Designing an antibody against SirA

The target is the sporulation inhibitor of replication protein SirA: MRHYQLFLLEEDVAQHYFGQESKLFHLFLERTMASPEQKQIIDLQIEYISKPMPGLLLQQKMMAAFSNLSSYKVNKHIHVLDLAQPESCAELLIHKKHLSLTSTGEIEAETMFFEVLRKIDPCFFAINFETHRFGWLNPIKQVKFV

The starting antibody Fv, numbered sequentially along each chain, is: VH: QVQLQESGPGLVKPSETLSLTCTVSGGSISRGKYWWGWIRQPPGKGLEWIGSINYNGNTLYNPSLKSRVTISVDTSKNQFSLKMNSMTAADTAVYYCAREDSDDDYDFLYDLNTWLHYWGQGTLVTVSS VL: QSALTQPPSVSGAPGQRVAISCTGSSANIGGGFYVHWYQQLPRTAPKLLIYGKDKRPSGVPDRFSGSQSGTSASLVITGLQPEDEADYFCQSYDLQGDRIVFGTGTKVTVL

The predicted pose of the binder on its target:
Amino acid sequence: MRHYQLFLLEEDVAQHYFGQESKLFHLFLERTMASPEQKQIIDLQIEYISKPMPGLLLQQKMMAAFSNLSSYKVNKHIHVLDLAQPESCAELLIHKKHLSLTSTGEIEAETMFFEVLRKIDPCFFAINFETHRFGWLNPIKQVKFV
Amino acid sequence: QVQLQESGPGLVKPSETLSLTCTVSGGSISRGKYWWGWIRQPPGKGLEWIGSINYNGNTLYNPSLKSRVTISVDTSKNQFSLKMNSMTAADTAVYYCAREDSDDDYDFLYDLNTWLHYWGQGTLVTVSS
Amino acid sequence: QSALTQPPSVSGAPGQRVAISCTGSSANIGGGFYVHWYQQLPRTAPKLLIYGKDKRPSGVPDRFSGSQSGTSASLVITGLQPEDEADYFCQSYDLQGDRIVFGTGTKVTVL
């Protein structure tokens, strides 16, 4: 079973942390273990670097991409792809400030969700806290020419 | 079998820029499964990770070196490169390139539990005034 | 400068068992980051010996084994052979420094 959290960050933040994305991972990981006082401070830092989550747009894009598939089900903010061949199941929850994605089996179902998300915004930052994996759904291009 | 070979100058003057290239054979950078790293080892001392890159040019750097390091990739030549500015005597070391393996097949994720499966033979870089 | 701590040297006679410790902190090994091990023969590149705490790549003899618990890891060599005389490095990720870190290294001497 794989658990991902996705955060939507500002473009200038993505440029600032280019090549230093482990610092972003560290910030989010620290929040999970922080005291209530430290969580308040970390939450302000996260809010400062984040864009508003476009929940209605995400809802519409997921339904537009998948509503004609028998493997797709939606209930409020919960979207499920359940594939039989290969066996692959993923559940996407749209929260106010982040997305939660849980998956089992092969990677096809979760990849389908990732493909929709990366077309909406280049600055989705995905984290698996349990396996210490992170990255941008789209590569951040750094321009160095003057 | 995958092989890695470092190339570049063995002698660099203080304050100048080091430029090294790693040529990959027996495998392809453009497959997107692996990350590719630079590691250095001062003579008689331990190992220090410099940074890593994937085929798309995503990078991760050692924070202590980031301000003067650039790693780049050229998939058409099956090569990746290290550029390190403002060299000093403390940067004298053997420089290795390596392939980073993980259990993950995603090309957009970095796995912090990576291991360095294949190493180049290393190239000694001496910084001498 | 937060390296993983290893004993500077260990020694054993041929056929004996030696163990090499790799001691970290809650910011690396204790945070659930796996330890990997490398063997470095004199004037050669490191060679992967153990990955993912306890897995051996193809071609590594089963007399090499790894384990990890708490903030520490261990490499065990049983049936010590003359060709095992080398430097051994552990490697993990350090959350405090936001970097891959290596151990201080252990020289194994075969008596």

Every structure here is a computed model, and every binding outcome is a prediction drawn from those models, not a measurement.

We begin by mutating heavy-chain aspartate 103 to asparagine and light-chain leucine 95 to asparagine. Predicted binding is greatly reduced, and the model cannot place the antibody reliably. Asp103 only grazes the target's Arg133, whereas Leu95 lies against its Phe25, His26 and Leu29. A polar amide probably suits that greasy patch poorly, though the mutations are not tested apart. The starting design remains our template, the best so far, on which each step builds.

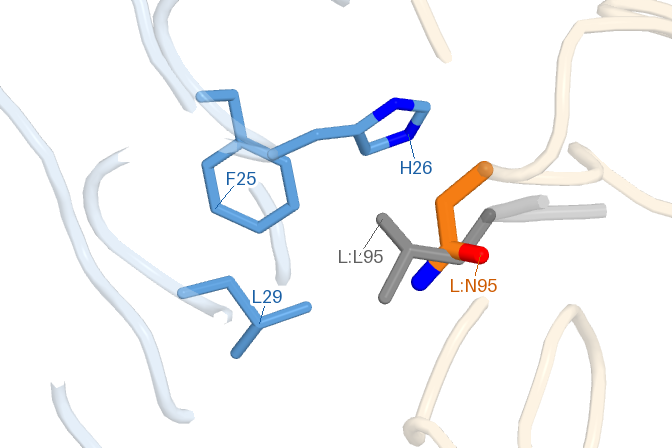
Light-chain leucine 95 to asparagine beside Phe25, His26 and Leu29, with the old side chain gray, the new one orange and target residues blue. Throughout, dashed lines are the polar contacts of just the one model drawn; the text counts only contacts that most of the models share.

Next come heavy-chain tyrosine 110 to histidine and light-chain aspartate 98 to glutamine. The modelled interaction gets much weaker, with no dependable pose. In the template, Tyr110 rests on the target's Phe134, and Asp98 forms a salt bridge with its Lys23 and a hydrogen bond with its His26. Either the smaller ring or the lost charge could be responsible.

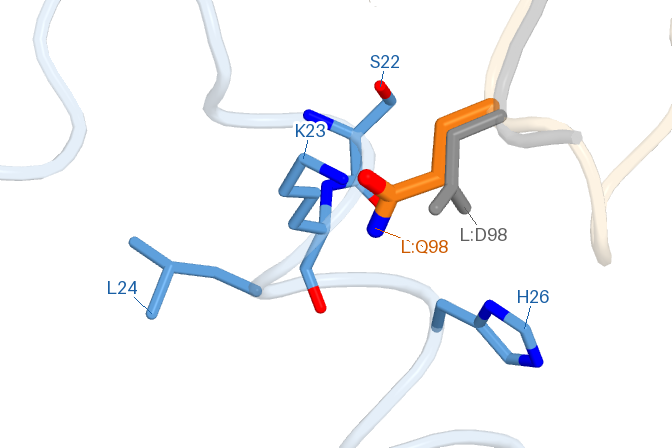
Light-chain aspartate 98 to glutamine, overlaid on the earlier pose near target Ser22, Lys23 and His26.

Now we change light-chain glycine 31 to glutamine and tyrosine 93 to leucine. The pair is computed to be highly unfavorable, and the pose is again uncertain. The original residues merely brush the target's His132 and Ser22, respectively, so lost contacts explain little.

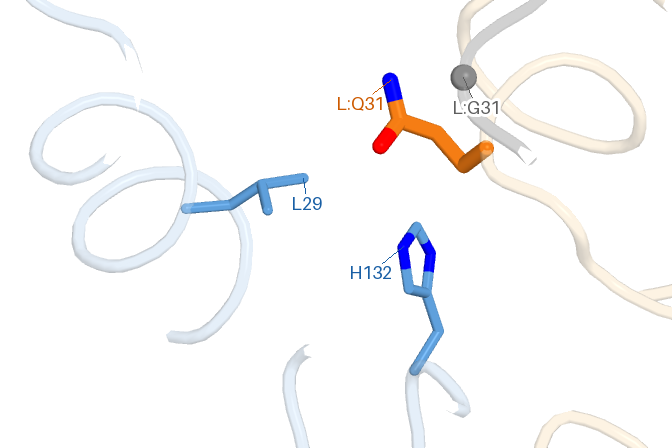
Light-chain glycine 31 to glutamine near target Leu29 and His132.

The next step combines heavy-chain leucine 60 to lysine with light-chain phenylalanine 33 to leucine and leucine 95 to phenylalanine. It comes out far behind in the prediction, without a settled pose. Three packing sites change together: Leu60 against the target's Gln20, Glu21, Ser22 and Phe134, Phe33 against His132, and Leu95 against the helix carrying His26. A rigid ring may fit that helix badly, but we cannot single it out.

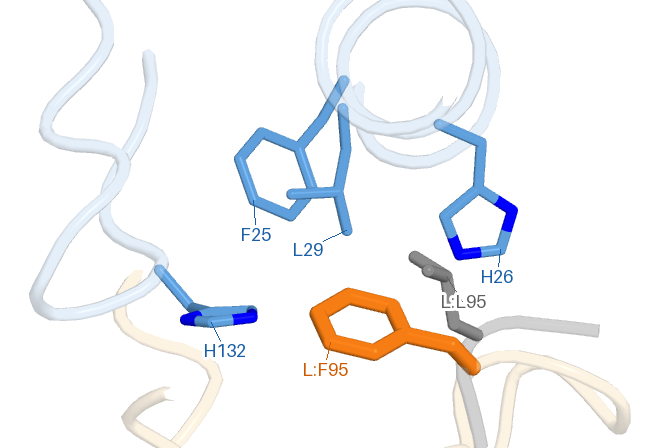
Light-chain leucine 95 to phenylalanine among target Phe25, His26, Leu29 and His132.

In the heavy chain, we now take asparagine 56 to arginine, asparagine 58 to arginine and aspartate 104 to glycine. Predicted binding is improved. Arg56 keeps the contact with the target's Pro139, while Arg58 trades it for Trp136. Gly104 gives up a salt bridge to Arg133, yet heavy-chain Asp105 now reaches the target's Ile107, and Leu109 its Gly135. Perhaps glycine lets the CDR-H3 loop settle while the long arginines find more surface. The three share the credit and enter the template.

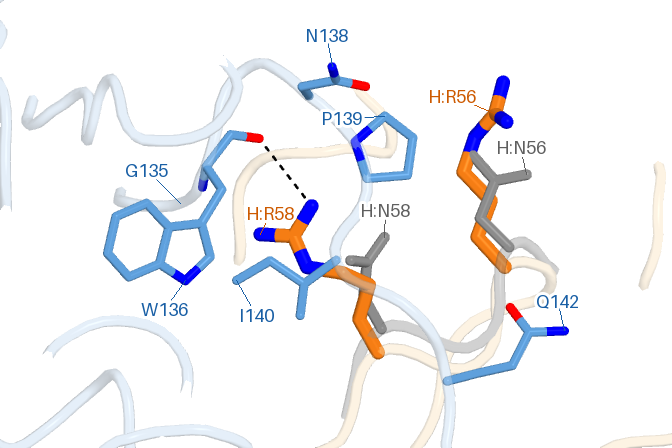
Heavy-chain asparagine 56 to arginine and asparagine 58 to arginine near target Trp136 and Pro139.

We then try heavy-chain aspartate 103 to proline alone. The predicted effect is negative. Both residues skim the target's Arg133, so the contacts offer no explanation. Proline may constrain the loop awkwardly, or the negative charge may help from a distance. Asp103 stays.

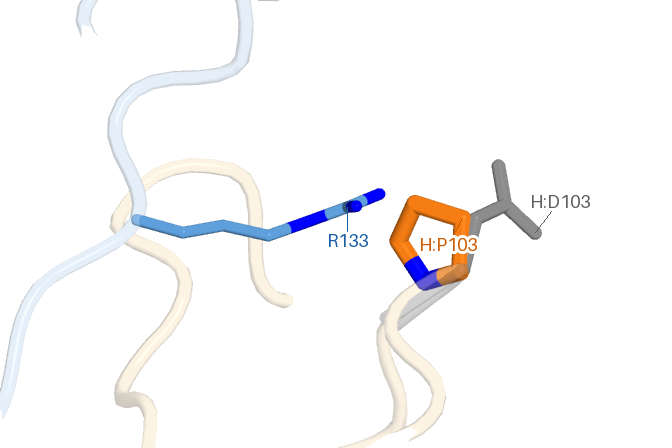
Heavy-chain aspartate 103 to proline beside target Arg133.

Back in the light chain, we mutate glycine 31 to serine. The modelled interaction gets stronger. A glancing contact with the target's His132 becomes a hydrogen bond from the serine's backbone, and heavy-chain Tyr110 gains packing and a hydrogen bond with the target's Glu21. Since the local bond uses backbone, serine may help by steadying the loop. Ser31 joins the template.

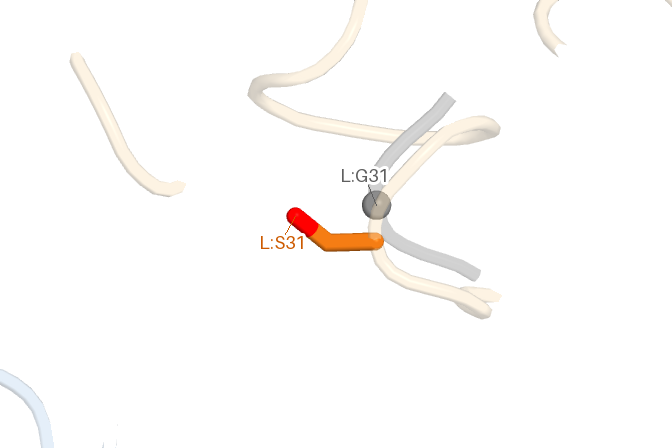
Light-chain glycine 31 to serine, with no target residue near enough to draw.

Our next mutation is heavy-chain asparagine 113 to leucine. Predicted binding is sharply reduced, and no reliable pose emerges. Asn113 hydrogen-bonds to the target's His132, which leucine's side chain cannot do despite its similar size. With nothing else changed, this suggests that the position needs a polar group.

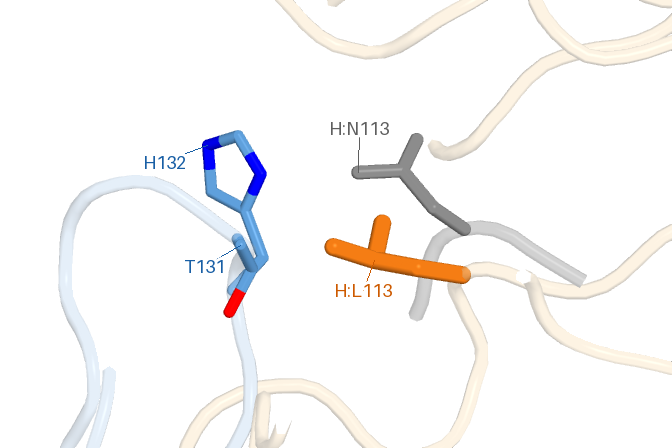
Heavy-chain asparagine 113 to leucine, overlaid on the earlier pose by target Thr131 and His132.

Moving to CDR-H1, we change heavy-chain arginine 31 to serine and tyrosine 34 to arginine. This design comes out ahead in the prediction. Neither position touches the target consistently, before or after, so the contacts do not tell us why. An indirect effect on neighboring loops is possible. Both mutations are carried forward.

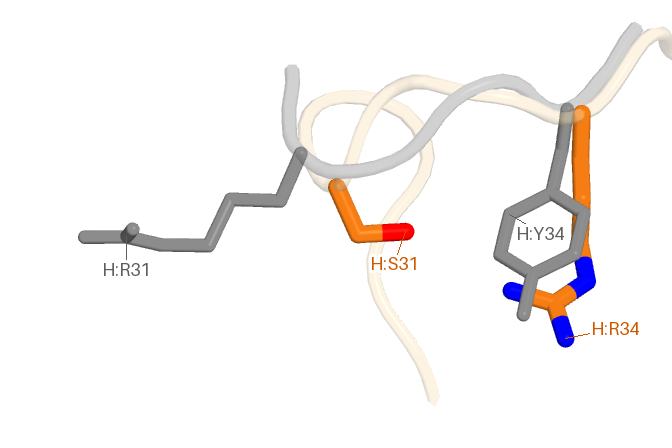
Heavy-chain arginine 31 to serine and tyrosine 34 to arginine, with no target residue close enough to show.

Next we put heavy-chain leucine 109 to tryptophan together with light-chain phenylalanine 33 to leucine and isoleucine 100 to tryptophan. Predicted binding is essentially unchanged. Where Leu109 touches the target's Phe134 and Gly135, tryptophan spreads over Tyr4, Ala126, Ile127, Arg133 and Phe134. Leu33 still meets His132, and position 100 stays clear of the target. Heavy-chain Arg58 gains a hydrogen bond to the target's Trp136 backbone, but Asn113 loses its bond to His132, so gains and losses may cancel. We keep the template.

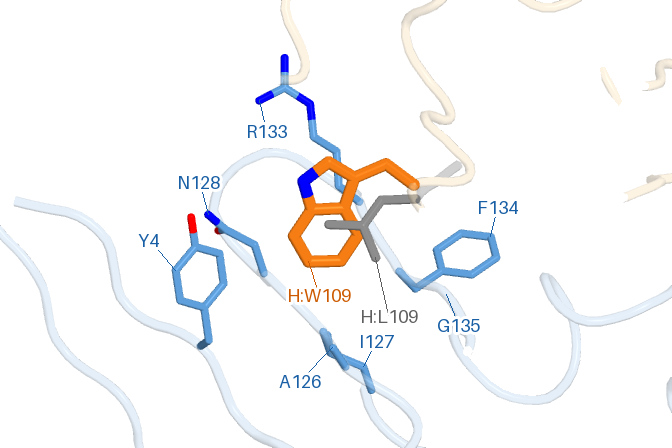
Heavy-chain leucine 109 to tryptophan among target Tyr4, Ala126, Ile127, Arg133 and Phe134.

Now consider heavy-chain glycine 104 to isoleucine with phenylalanine 108 to leucine. The predicted effect is strongly negative. Ile104 leans on the target's Arg133, and position 108 moves from Leu137 to Phe114. Although new contacts appear elsewhere, heavy-chain Asp105 leaves the target's Ile107, and Asn113 loses its hydrogen bond to the Thr131 backbone. A branched residue in place of glycine, or the missing aromatic ring, may unseat the loop.

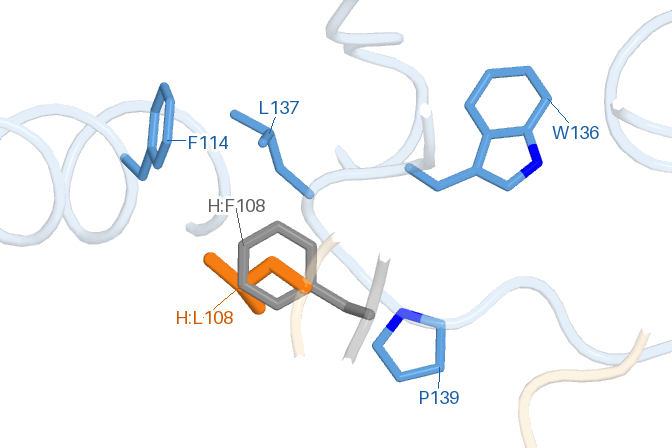
Heavy-chain phenylalanine 108 to leucine near target Phe114, Trp136 and Leu137.

In the same loop, we try heavy-chain tyrosine 106 to methionine and leucine 109 to proline. The modelled interaction becomes far weaker, leaving the pose unresolved. Tyr106 lies across the target's Ile107, Glu110 and Phe114 and hydrogen-bonds to Glu110 and Thr111. Methionine lacks both its ring and its hydroxyl, while proline could distort the backbone beside the target's Phe134. Either might account for the loss.

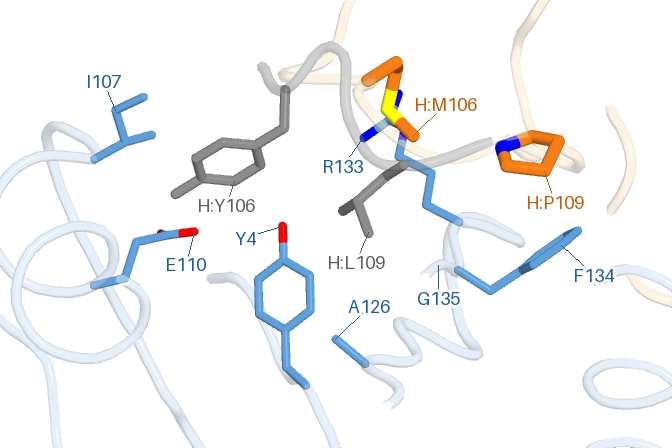
Heavy-chain tyrosine 106 to methionine and leucine 109 to proline, overlaid on the earlier pose near target Ile107, Glu110 and Phe134.

We revisit heavy-chain leucine 60 to lysine, this time alone. The prediction hardly moves, and the template stands. By now Leu60 has no lasting contact with the target, and lysine makes none either. Because the starting design did use this position, the result cannot clear lysine of a part in the earlier triple mutant's loss.

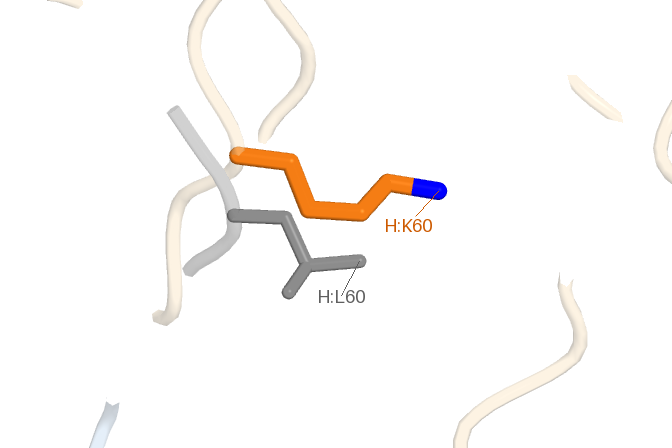
Heavy-chain leucine 60 to lysine, with no target residue within drawing range.

Then come heavy-chain arginine 58 to valine and light-chain aspartate 98 to serine. The pair is computed to be about neutral. In the current template, Arg58 touches the target's Phe18 and forms a salt bridge with Glu21, whereas valine touches Gly19 instead. Ser98 gives up the aspartate's contacts with Ser22 and His26, while light-chain Phe33 picks up the target's Leu29. Those charged contacts appear dispensable here, or else are compensated. Neither mutation is kept.

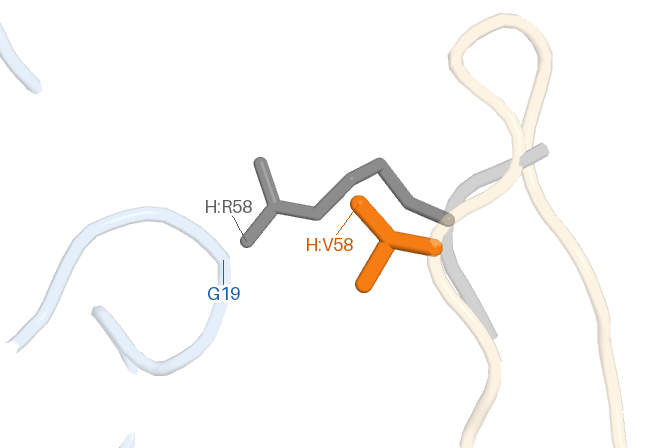
Heavy-chain arginine 58 to valine near target Gly19, with the earlier binder overlaid on the new pose.

We pair heavy-chain leucine 109 to isoleucine with light-chain phenylalanine 33 to leucine. Predicted binding stays about level, so the template holds. Ile109 keeps the target's Phe134 and exchanges Gly135 for Arg133, and Leu33 maintains contact with His132. Heavy-chain Asn113 loses its hydrogen bonds, while Arg58 and Asp103 gain others. Evidently the Asn113 bonds can be offset when the asparagine itself remains, and positions 109 and 33 seem to accept other hydrophobic side chains.

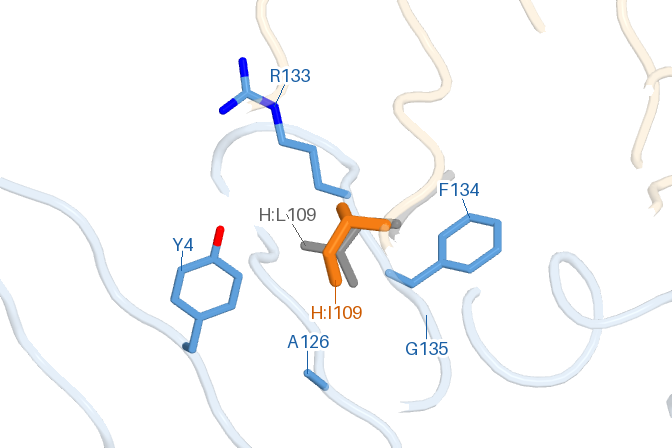
Heavy-chain leucine 109 to isoleucine near target Arg133, Phe134 and Gly135.

Next are heavy-chain tyrosine 61 to tryptophan and aspartate 111 to tyrosine. The outcome is computed to be very unfavorable. Position 61 makes no consistent contact either way. Asp111, however, forms a salt bridge with the target's Arg133, whereas tyrosine meets Thr111 and Glu115 in a different binding pose. The lost charge pair is the likelier cause, though it is not isolated.

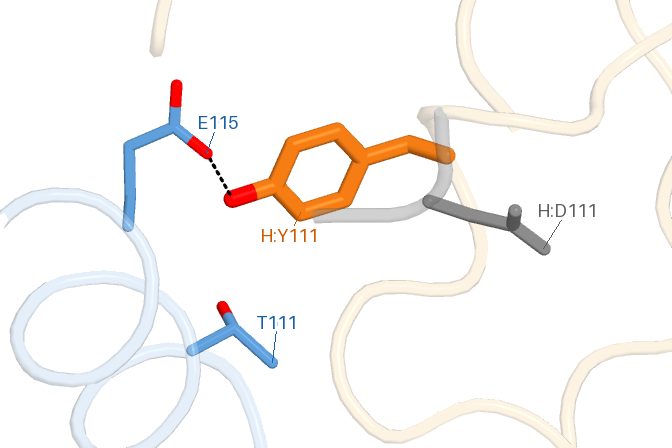
Heavy-chain aspartate 111 to tyrosine by target Thr111 and Glu115, with the earlier binder overlaid on the new pose.

We also test heavy-chain phenylalanine 108 to methionine, tyrosine 110 to methionine and leucine 112 to isoleucine. The variant falls far behind in the prediction. Met108 moves from the target's Leu137 to Pro139, Met110 cannot keep the hydrogen bond to Glu21, and Ile112 loses the backbone pairing with His132. The pose shifts, costing heavy-chain Tyr106 its contact with Ile107 and its bond to Glu110, and bringing Asp105 near that like-charged glutamate. Staying hydrophobic is apparently not enough along this stretch.

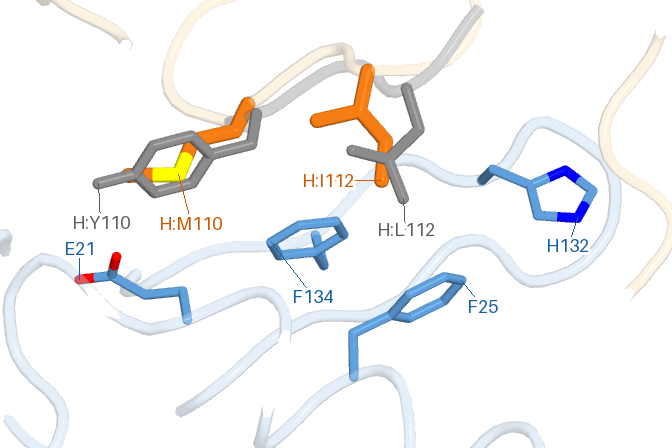
Heavy-chain tyrosine 110 to methionine and leucine 112 to isoleucine near target Glu21, Phe25, His132 and Phe134.

The best design overall is therefore the template reached with the CDR-H1 mutations. It carries heavy-chain Ser31, Arg34, Arg56, Arg58 and Gly104 plus light-chain Ser31, has a confidently modelled interface, and comes out far ahead of the start in the prediction.

Its sequence is: VH: QVQLQESGPGLVKPSETLSLTCTVSGGSISSGKRWWGWIRQPPGKGLEWIGSINYRGRTLYNPSLKSRVTISVDTSKNQFSLKMNSMTAADTAVYYCAREDSDGDYDFLYDLNTWLHYWGQGTLVTVSS VL: QSALTQPPSVSGAPGQRVAISCTGSSANIGSGFYVHWYQQLPRTAPKLLIYGKDKRPSGVPDRFSGSQSGTSASLVITGLQPEDEADYFCQSYDLQGDRIVFGTGTKVTVL

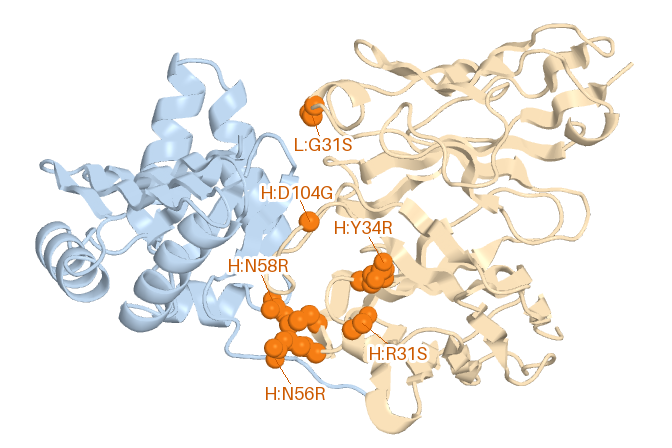
The final complex, with the target pale blue, the binder pale orange and side chains that differ from the start as orange spheres.

So what does SirA want from a binder? The predictions favor a heavy-chain loop laid along the target's strand from His132 to Gly135, with Tyr110 and Leu112 pairing backbone to backbone and covering Phe134. They favor an acid at 111 for the target's Arg133, a polar asparagine at 113 for Thr131 and His132, tyrosine at 106 for the helix around Glu110, and an aromatic ring at 108 for Leu137. Glycine at 104 and arginines at 56 and 58 help as a group. In the light chain, they favor a small serine at 31, a hydrophobic residue at 33 against the target's His132, and leucine at 95 against His26 and Leu29. Many of these preferences are inferred from combined mutations.

Heavy-chain 58, 60 and 109 and light-chain 98 tolerate some substitutions, though extra packing brings no predicted gain by itself. The predictions argue against proline in CDR-H3, against stripping that loop of its aromatic rings, and against replacing Asp111 or Asn113 with side chains that cannot meet their polar partners.